Target: GGRAIAEWYAACGSRWLTVRMPSYAGMIGVSSKALVVRDLGPRWGACAPDGTITVHWAVLQLPAALVDLVLVHELCHLRAPGHGAAFRGLVRRTLPDADERERRFAEEEPELWRGAVR
Starting binder: NLLDEPITKDEFEFLVRQKRIDAREPDSKISRKGMEKAIEKIIKIVESGEKELSYKEVLEEYEKLADKEIAKLEAQ

Co-folded model of the target and the binder:
């Protein structure tokens, strides 16, 4: 059922993101404490005060370019808290097409399956 | 390092799924077709069992196959 699929995404997704994160972390100039993939309720990503980056398992249903957007957003919070000009500038420097990726993410997000109800 | 251990069946299925999602992304029909051919080839390589490949090696081999297949189609 949905719980088994979510567990599969969490396990396999963690390994997949572990391959992808170091390049972005280097570009941004940060070092995360840990990377976690799990159910994150209504949020797609989180950056904890201790430096742990979390990505919702359901995000991994998206193309890599959109998964990377979530990853980069959370990594950028390690250096620029909030969503002001500094944060936005850092995201755009890291992903020059960030505005396009954000537009696409907004289009895809409502259709993501989260394992509940079905 | 988990990335240096032999790829498991679940990991390979996940990776193939991600590559199929990504193969729909390029605007270029040549790029999409080349990526799809690379997916078919990496599946054959892994399923043959002739080589025990790590997660990292599968990713590297896929990227090489995708570049090669796209180049072949561009040369037509």
């Amino acid at each position: 059922g949905g719980r088994a699929i979510a567990e599969w995404y969490a396990a396999c997704g963690s390994r997949w993101l572990t391959v992808r994160m170091p390049s972005y972390a280097g570009m941004i100039g940060v070092s995360s404490k840990a990377l976690v993939v799990r159910d994150l309720g209504p949020r797609w990503g989180a950056c904890a005060p201790d430096g742990t980056i979390t990505v919702h398992w359901a995000v991994l249903q998206l193309p890599a370019a959109l998964v990377d957007l979530v990853l980069v957003h959370e990594l950028c919070h390690l250096r620029a808290p909030g969503h002001g000009a500094a944060f936005r500038g850092l995201v755009r420097r890291t992903l020059p097409d960030a505005d396009e990726r954000e537009r696409r993410f907004a289009e895809e997000e409502p259709e993501l399956w989260r394992g509940a109800v079905r | 390092n988990l990335l240096d251990e032999p790829i498991t069946k679940d990991e390979f299925e996940f990776l193939v799924r991600q590559k199929r999602i990504d193969a729909r992304e390029p605007d270029s029909k040549i790029s999409r077709k080349g990526m799809e051919k690379a997916i078919e080839k990496i599946i054959k390589i892994v399923e043959s069992g002739e080589k025990e490949l790590s997660y990292k090696e599968v990713l590297e081999e896929y990227e090489k196959l995708a570049d090669k297949e796209i180049a072949k189609l561009e040369a037509q």

The target is a YgjP-like metallopeptidase domain-containing protein from an unclassified Streptomyces; the binder is a minibinder of 76 residues. Structures and changes in binding alike are computer predictions, not laboratory measurements, and whether any of these designs truly binds is unknown.

The target site is mostly helical. One stretch offers the aromatic residues Trp8, Tyr9 and Trp16, with Cys12, Gly13, Arg15, Thr18 and Val19 around them. Beside it lie Leu60, Gln61, Leu62, Pro63, Ala64 and Val67, and further along the chain come Glu100 and Arg104. The binder meets this surface mainly through its helix 1, helped by the loops at either end of that helix and by helix 3.

Each mutant below is made from the running best, which at first is the starting binder.

## Mutant 1: I21T/D22W

Problem: Two neighbors on the binder's helix 1 change together. Ile21 becomes a smaller, polar Thr, and acidic Asp22 becomes a bulky Trp. What happens to binding?

Solution: The pair is predicted to diminish binding strongly, so the start remains the running best. Before the change, Ile21 packs against the target's Pro63, and the Asp22 side chain hydrogen-bonds to the backbone of Ala64. The mutant's complex is not modelled reliably enough to read new contacts. A likely reason is that Trp cannot replace the acid's hydrogen bonding, but the two effects are not separated.

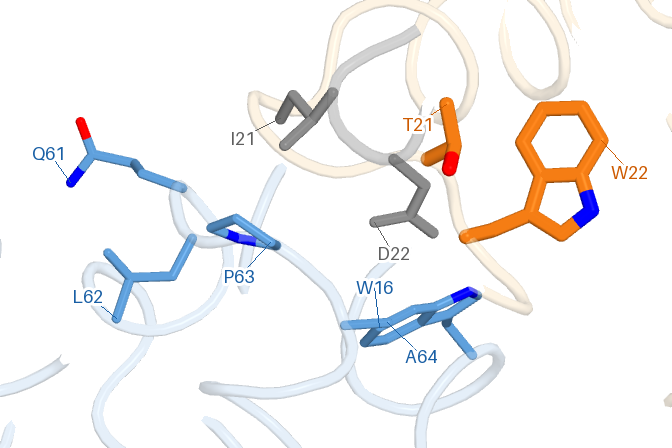
Close-up of I21T/D22W laid onto the earlier design's pose, with the old side chains gray, the new ones orange and target residues Trp16, Gln61, Leu62, Pro63 and Ala64 blue. Each close-up shows one of several predicted models, with close polar atoms joined by dashes; the text follows the consensus of the predictions, so the two can differ.

## Mutant 2: Q18R/Y55P

Problem: Gln18 on helix 1 becomes a longer, positively charged Arg, while Tyr55 on helix 3 becomes Pro. Does the pair help?

Solution: No; this mutant is predicted to diminish binding, and the start stays in place. In the start, Gln18 packs on the target's Trp16 and its side chain hydrogen-bonds to the backbone of Leu60, while Tyr55 packs on Val19. The new contacts cannot be trusted. Pro lacks Tyr's aromatic ring, which may matter, yet this mutant alone cannot say which substitution is responsible.

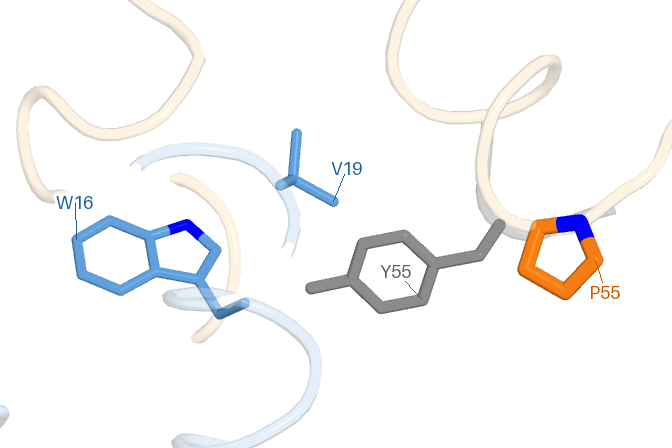
Close-up of Y55P laid onto the earlier design's pose, with target residues Trp16 and Val19.

## Mutant 3: L2F/E11K

Problem: In the binder's first loop, Leu2 becomes the aromatic Phe. On helix 1, Glu11 becomes Lys, which reverses its charge. How does binding respond?

Solution: Binding is predicted to diminish greatly, and the running best is unchanged. Glu11 originally packs on the target's Arg15 and forms a salt bridge with it; Leu2 only grazes the same residue. The mutant has no dependable modelled pose. Lys would put a positive charge near positive Arg15, a plausible cause, though L2F may contribute.

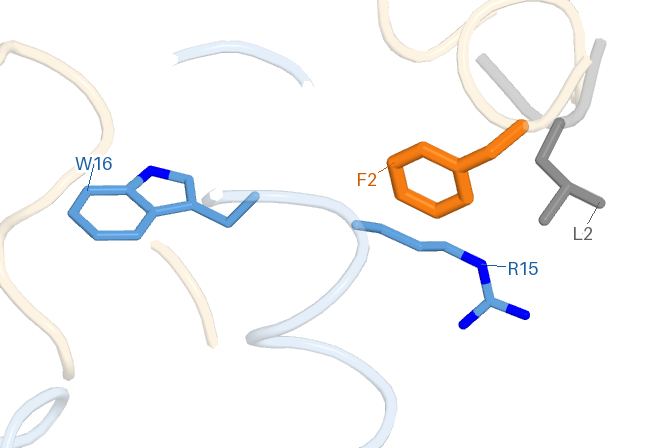
Close-up of L2F laid onto the earlier design's pose, with target residues Arg15 and Trp16.

## Mutant 4: L15F/R17H

Problem: Both substitutions fall on helix 1. Leu15 becomes the larger Phe, and Arg17 becomes the shorter His. Is this an improvement?

Solution: It is predicted to diminish binding, so the start is kept. His17 preserves what Arg17 did, packing on the target's Trp8 and Tyr9 and hydrogen-bonding to Tyr9. Leu15 had only a marginal touch on Trp16, and Phe15 makes no lasting contact. Elsewhere, the binder's Leu2 gains packing on Arg15 and Thr18 while Leu59 loses Val19. These mixed shifts do not clearly explain the result.

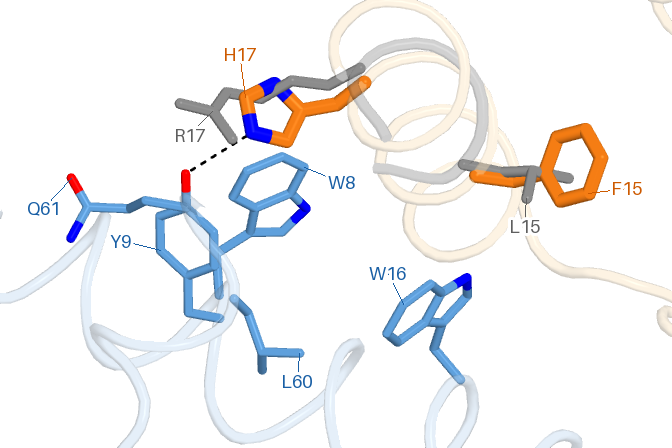
Close-up of L15F/R17H, with target residues Trp8, Tyr9, Trp16, Leu60 and Gln61.

## Mutant 5: R17K

Problem: Arg17 on helix 1 is now changed alone, to Lys. What does swapping one long, positive side chain for another do?

Solution: Binding is predicted to stay about the same, and the start is retained. Lys17 packs on the target's Trp8 and Tyr9 and hydrogen-bonds to Tyr9, just as Arg17 does. The shared charge and similar length probably account for the even result.

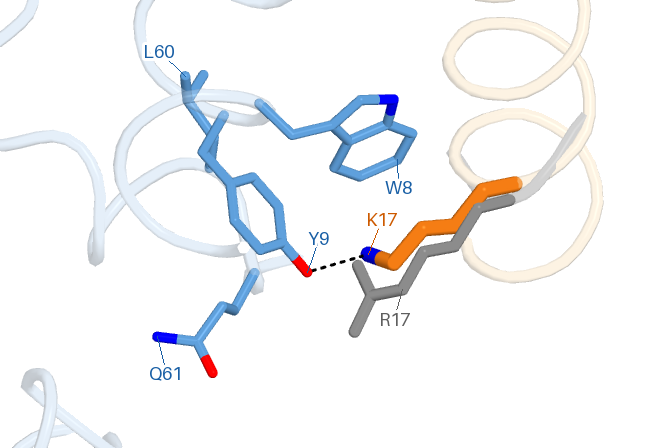
Close-up of R17K, with target residues Trp8, Tyr9, Leu60 and Gln61.

## Mutant 6: D22A/I43M

Problem: Asp22 on helix 1 is cut back to Ala, and Ile43 on helix 2 becomes Met. Can the interface absorb this?

Solution: Apparently not: the mutant is predicted to diminish binding by a wide margin, and the start holds. Asp22's side chain hydrogen-bonds to the backbone of the target's Ala64, whereas Ile43 has no steady target contact. No trustworthy pose shows what replaces them. Ala's side chain cannot hydrogen-bond, which points to position 22 as the likelier cause without proving it.

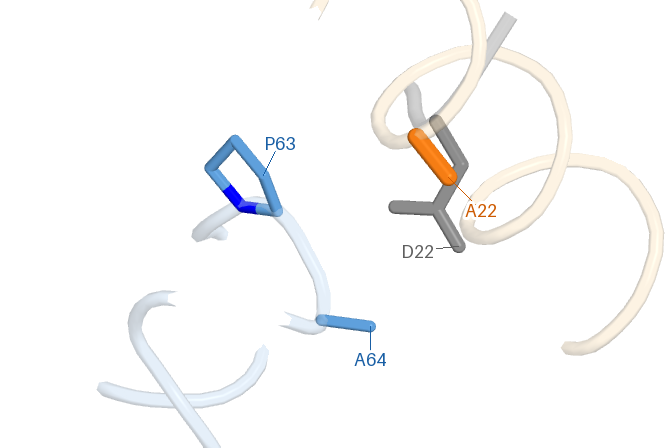
Close-up of D22A laid onto the earlier design's pose, with target residues Pro63 and Ala64.

## Mutant 7: L2H/E11V

Problem: Leu2 in the first loop becomes polar His, and Glu11 on helix 1 becomes the uncharged, greasy Val. What follows?

Solution: A large loss of binding is predicted, and the start remains the running best. Glu11 gives up its salt bridge with the target's Arg15, which Val cannot form; Leu2 had merely skimmed that residue. The new arrangement is modelled too uncertainly to interpret. Loss of the negative charge is a reasonable explanation, but L2H is not ruled out.

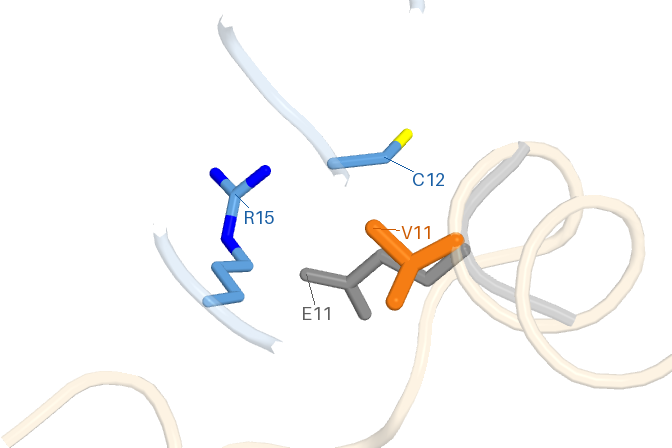
Close-up of E11V, with target residues Cys12 and Arg15.

## Mutant 8: Q18R

Problem: The substitution of Gln18 by Arg on helix 1 returns, this time with Tyr55 left intact. Does it behave differently?

Solution: Yes, Q18R alone is predicted to boost binding and becomes the running best. Arg18 keeps the packing on the target's Trp16 and the side-chain hydrogen bonding to the backbone of Leu60, and adds a hydrogen bond to the backbone of Leu62. Arg's greater length and hydrogen-bonding capacity probably help. The comparison also implies that Y55P caused the earlier loss with this same substitution.

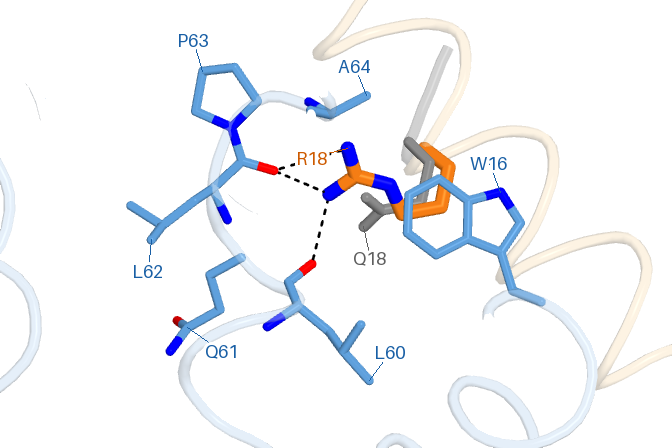
Close-up of Q18R, with target residues Trp16, Leu60, Gln61, Leu62, Pro63 and Ala64.

## Mutant 9: R17V/Y55S

Problem: Arg17 on helix 1 becomes the short, nonpolar Val, and Tyr55 on helix 3 becomes the small, polar Ser. Is the site still satisfied?

Solution: Binding is predicted to diminish severely, so the Arg18 design carries on. In it, Arg17 packs on the target's Trp8, and Tyr55 packs on Arg15 and Val19. The mutant's own contacts are unresolved. Both new side chains are much smaller, so lost packing is a fair inference, with the blame unassigned.

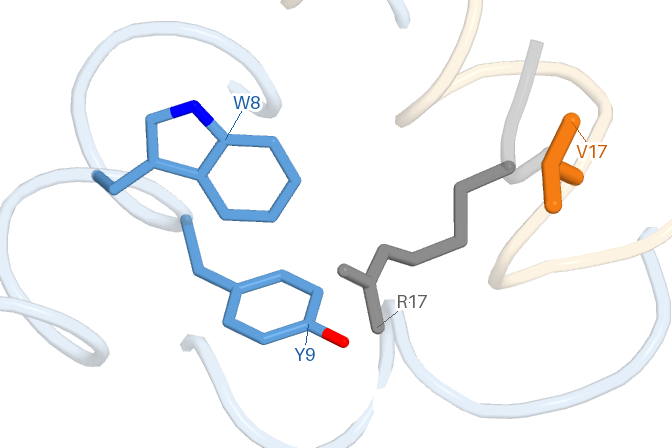
Close-up of R17V laid onto the earlier design's pose, with target residues Trp8 and Tyr9.

## Mutant 10: Y55K

Problem: Only Tyr55 on helix 3 changes, to Lys. Can a long, charged chain stand in for an aromatic ring?

Solution: The prediction is a steep drop in binding, and the running best survives. Tyr55 packs on the target's Arg15 and Val19; the replacement yields no pose worth reading. Lys brings a positive charge close to Arg15 and has no aromatic ring, either of which could explain the loss. Here the effect belongs to position 55 alone.

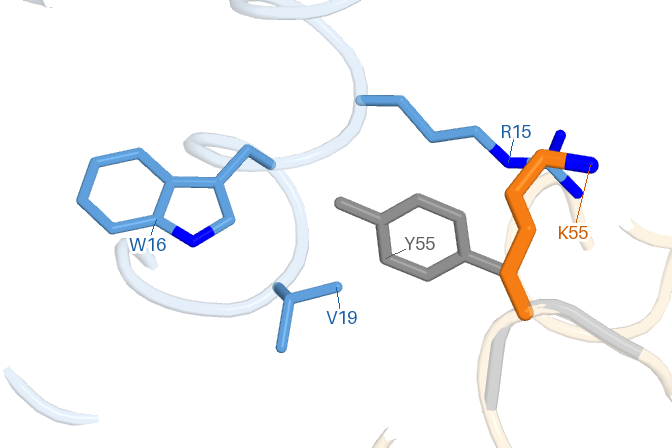
Close-up of Y55K laid onto the earlier design's pose, with target residues Arg15, Trp16 and Val19.

## Mutant 11: E5D/L15W

Problem: Glu5 in the first loop becomes Asp, one carbon shorter, and Leu15 on helix 1 becomes the bulky Trp. Better or worse?

Solution: Worse: the pair is predicted to diminish binding, and the running best is not replaced. Glu5 had a faint contact with the target's Arg15, while Asp5 hydrogen-bonds to it through its backbone. Leu15's slight touch on Trp16 gives way to no steady contact for Trp15. The added hydrogen bond does not rescue the mutant, and the contacts leave the loss unexplained.

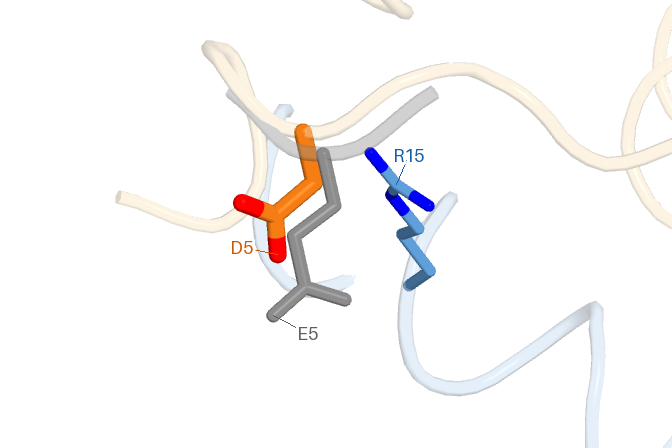
Close-up of E5D, with target residue Arg15.

## Mutant 12: R17L/E25D

Problem: Arg17 on helix 1 becomes the uncharged, nonpolar Leu, and Glu25, in the loop after that helix, becomes the shorter acid Asp. What is the effect?

Solution: This mutant is predicted to boost binding and becomes the running best. Leu17 packs on the target's Trp8 and Tyr9, where Arg17 had only Trp8. Asp25 retains both the packing on Pro63 and the salt bridge with Arg104. Nearby, the binder's Asp27 gains packing and a salt bridge with Arg104, and Asp10 gains a backbone hydrogen bond to Trp8. A nonpolar side chain suits the aromatic pair, but the credit remains shared.

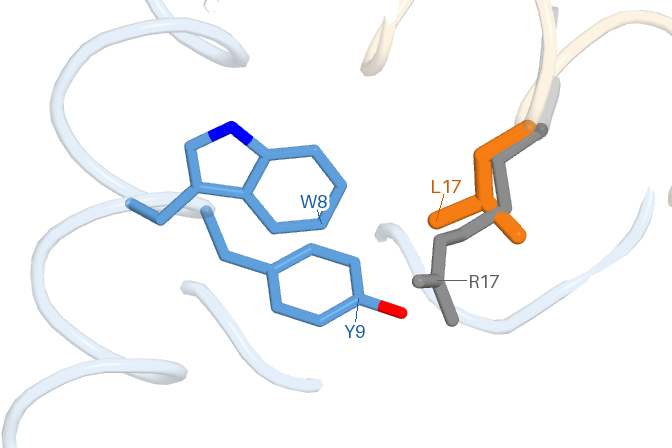
Close-up of R17L, with target residues Trp8 and Tyr9.

## Mutant 13: D10Y/I39V

Problem: Asp10 on helix 1 becomes the large, aromatic Tyr, and Ile39 on helix 2 becomes the slightly smaller Val. Does binding gain?

Solution: It is predicted to fall sharply, leaving the running best as it was. Yet Tyr10 keeps the backbone hydrogen bond to the target's Trp8 and the packing on it, and adds Cys12. Neither Ile39 nor Val39 has a steady target contact. The contacts therefore offer no explanation, and the fault cannot be assigned to either substitution.

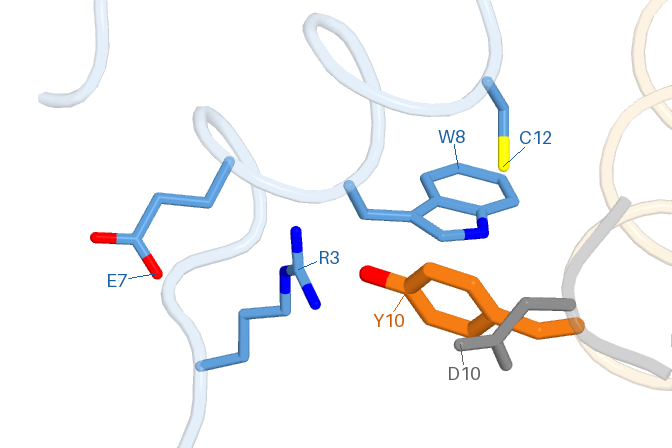
Close-up of D10Y, with target residues Arg3, Glu7, Trp8 and Cys12.

## Mutant 14: K19M/Y55F

Problem: Lys19 on helix 1 becomes uncharged Met, and Tyr55 on helix 3 becomes Phe, which keeps the ring but drops the hydroxyl. What changes?

Solution: Binding is predicted to improve, and this mutant is the new running best. Phe55 still packs on the target's Arg15 but trades Val19 for Trp16. Position 19 has no steady contact before or after. Elsewhere, the binder's Leu59 gains Trp16 and Asp22 gains packing on Ala64, while Asp10 loses its packing on Trp8. A nonpolar ring near Trp16 is a sensible reason, though K19M's share is unknown.

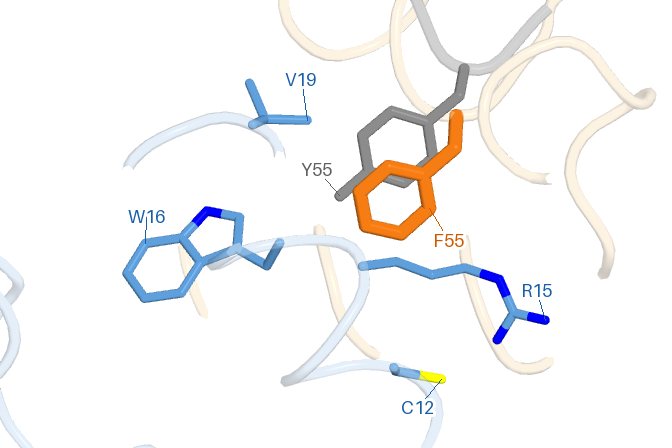
Close-up of Y55F, with target residues Cys12, Arg15, Trp16 and Val19.

## Mutant 15: E11A/E13G

Problem: Two acids on helix 1 are removed, Glu11 becoming Ala and Glu13 becoming Gly. How much do they matter?

Solution: Together, a great deal: the mutant is predicted to diminish binding heavily, and it is set aside. Glu11 packs on the target's Cys12 and Arg15 and forms a salt bridge with Arg15; Glu13 makes only a fleeting contact with Trp8. No clear pose emerges afterward. Ala cannot pair with Arg15's charge, the likeliest reason, although E13G may add to the damage.

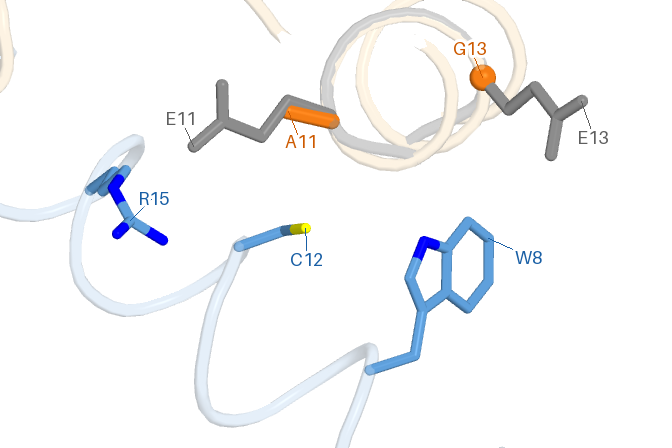
Close-up of E11A/E13G laid onto the earlier design's pose, with target residues Trp8, Cys12 and Arg15.

## Mutant 16: D10Y/D27Q

Problem: Tyr is placed at position 10 of helix 1 again, now alongside D27Q, which turns a loop acid into its neutral, polar relative. What results?

Solution: This time the mutant is predicted to boost binding, and it takes over as the running best. Tyr10 keeps the backbone hydrogen bond to the target's Trp8 and adds packing on it, plausibly as one aromatic beside another. Gln27 still packs on Arg104 but gives up Asp27's salt bridge. The gain belongs to the pair, and why D10Y fared so differently beside I39V remains open.

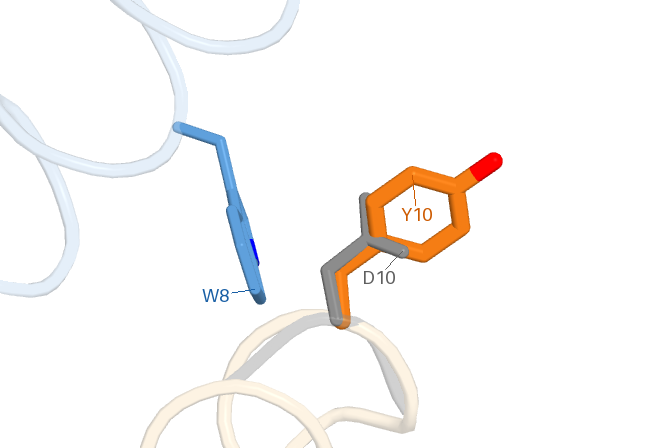
Close-up of D10Y, with target residue Trp8.

## Mutant 17: R18Y/F55I

Problem: Arg18 on helix 1 becomes Tyr, and Phe55 on helix 3 becomes Ile, nonpolar but not aromatic. Does the interface tolerate it?

Solution: Binding is predicted to diminish drastically, and the running best stands. Arg18 packs on the target's Trp16 and hydrogen-bonds to the backbone of Leu60 and Leu62, while Phe55 packs on Arg15 and Trp16. The mutant's pose is too doubtful to compare. Tyr loses Arg's charge and Ile loses the ring; either could matter.

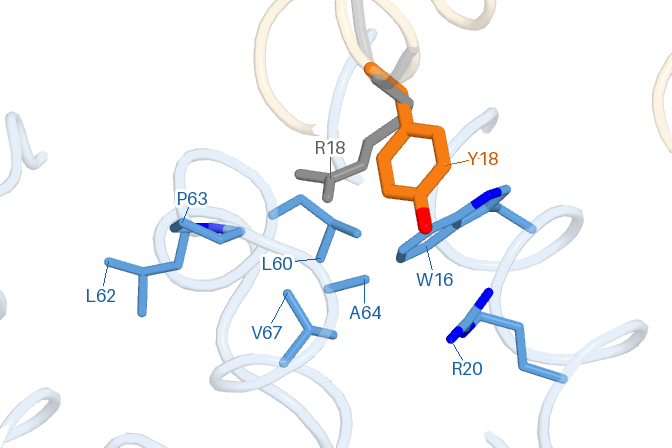
Close-up of R18Y laid onto the earlier design's pose, with target residues Trp16, Arg20, Leu60, Leu62, Pro63, Ala64 and Val67.

## What this target wants from a binder

The overall best is the D10Y/D27Q mutant, which also carries Q18R, R17L/E25D and K19M/Y55F. It is predicted to bind far better than the start.

Final binder: NLLDEPITKYEFEFLVLRMRIDARDPQSKISRKGMEKAIEKIIKIVESGEKELSFKEVLEEYEKLADKEIAKLEAQ

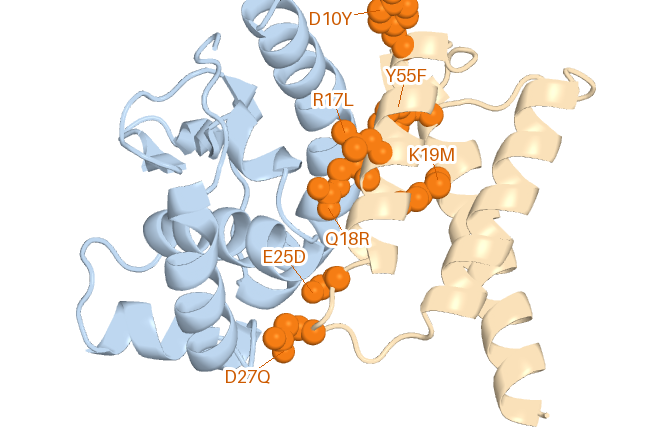
The whole final complex, with the target pale blue, the binder pale orange and the side chains that differ from the start shown as orange spheres.

The predictions favor a helix 1 that matches nonpolar and aromatic side chains to the target's aromatic patch. In the final design, Phe14 sits amid Trp8, Tyr9, Cys12, Gly13, Trp16 and Leu60, and Leu17 packs on Trp8 and Tyr9. At position 17, Lys merely equals Arg, while Leu appears in a winning pair. Tyr10 looks useful against Trp8, but its two trials disagree, so that lesson is tentative.

Position 18 has the clearest positive lesson: a long Arg that packs on Trp16 and reaches the backbone of Leu60 and Leu62. Position 55 favors an aromatic residue, with Phe in the best design; Lys is clearly poor there, Pro appears so, and the losses with Ser and Ile came in pairs.

Acids appear valuable at three places: Glu11 facing Arg15, Asp22 at the backbone of Ala64, and Asp25 facing Arg104. Every replacement tried at 11 or 22 accompanied a large predicted loss, though always with a second substitution. At position 27, a neutral Gln is acceptable while Asp25 holds its salt bridge.

The predictions advise against placing positive charge near Arg15, removing the acids at 11 and 22, or trading the ring at 55 for a small or charged side chain. Enlarging Leu15 also looks unpromising, since both attempts, each paired, were predicted to weaken binding.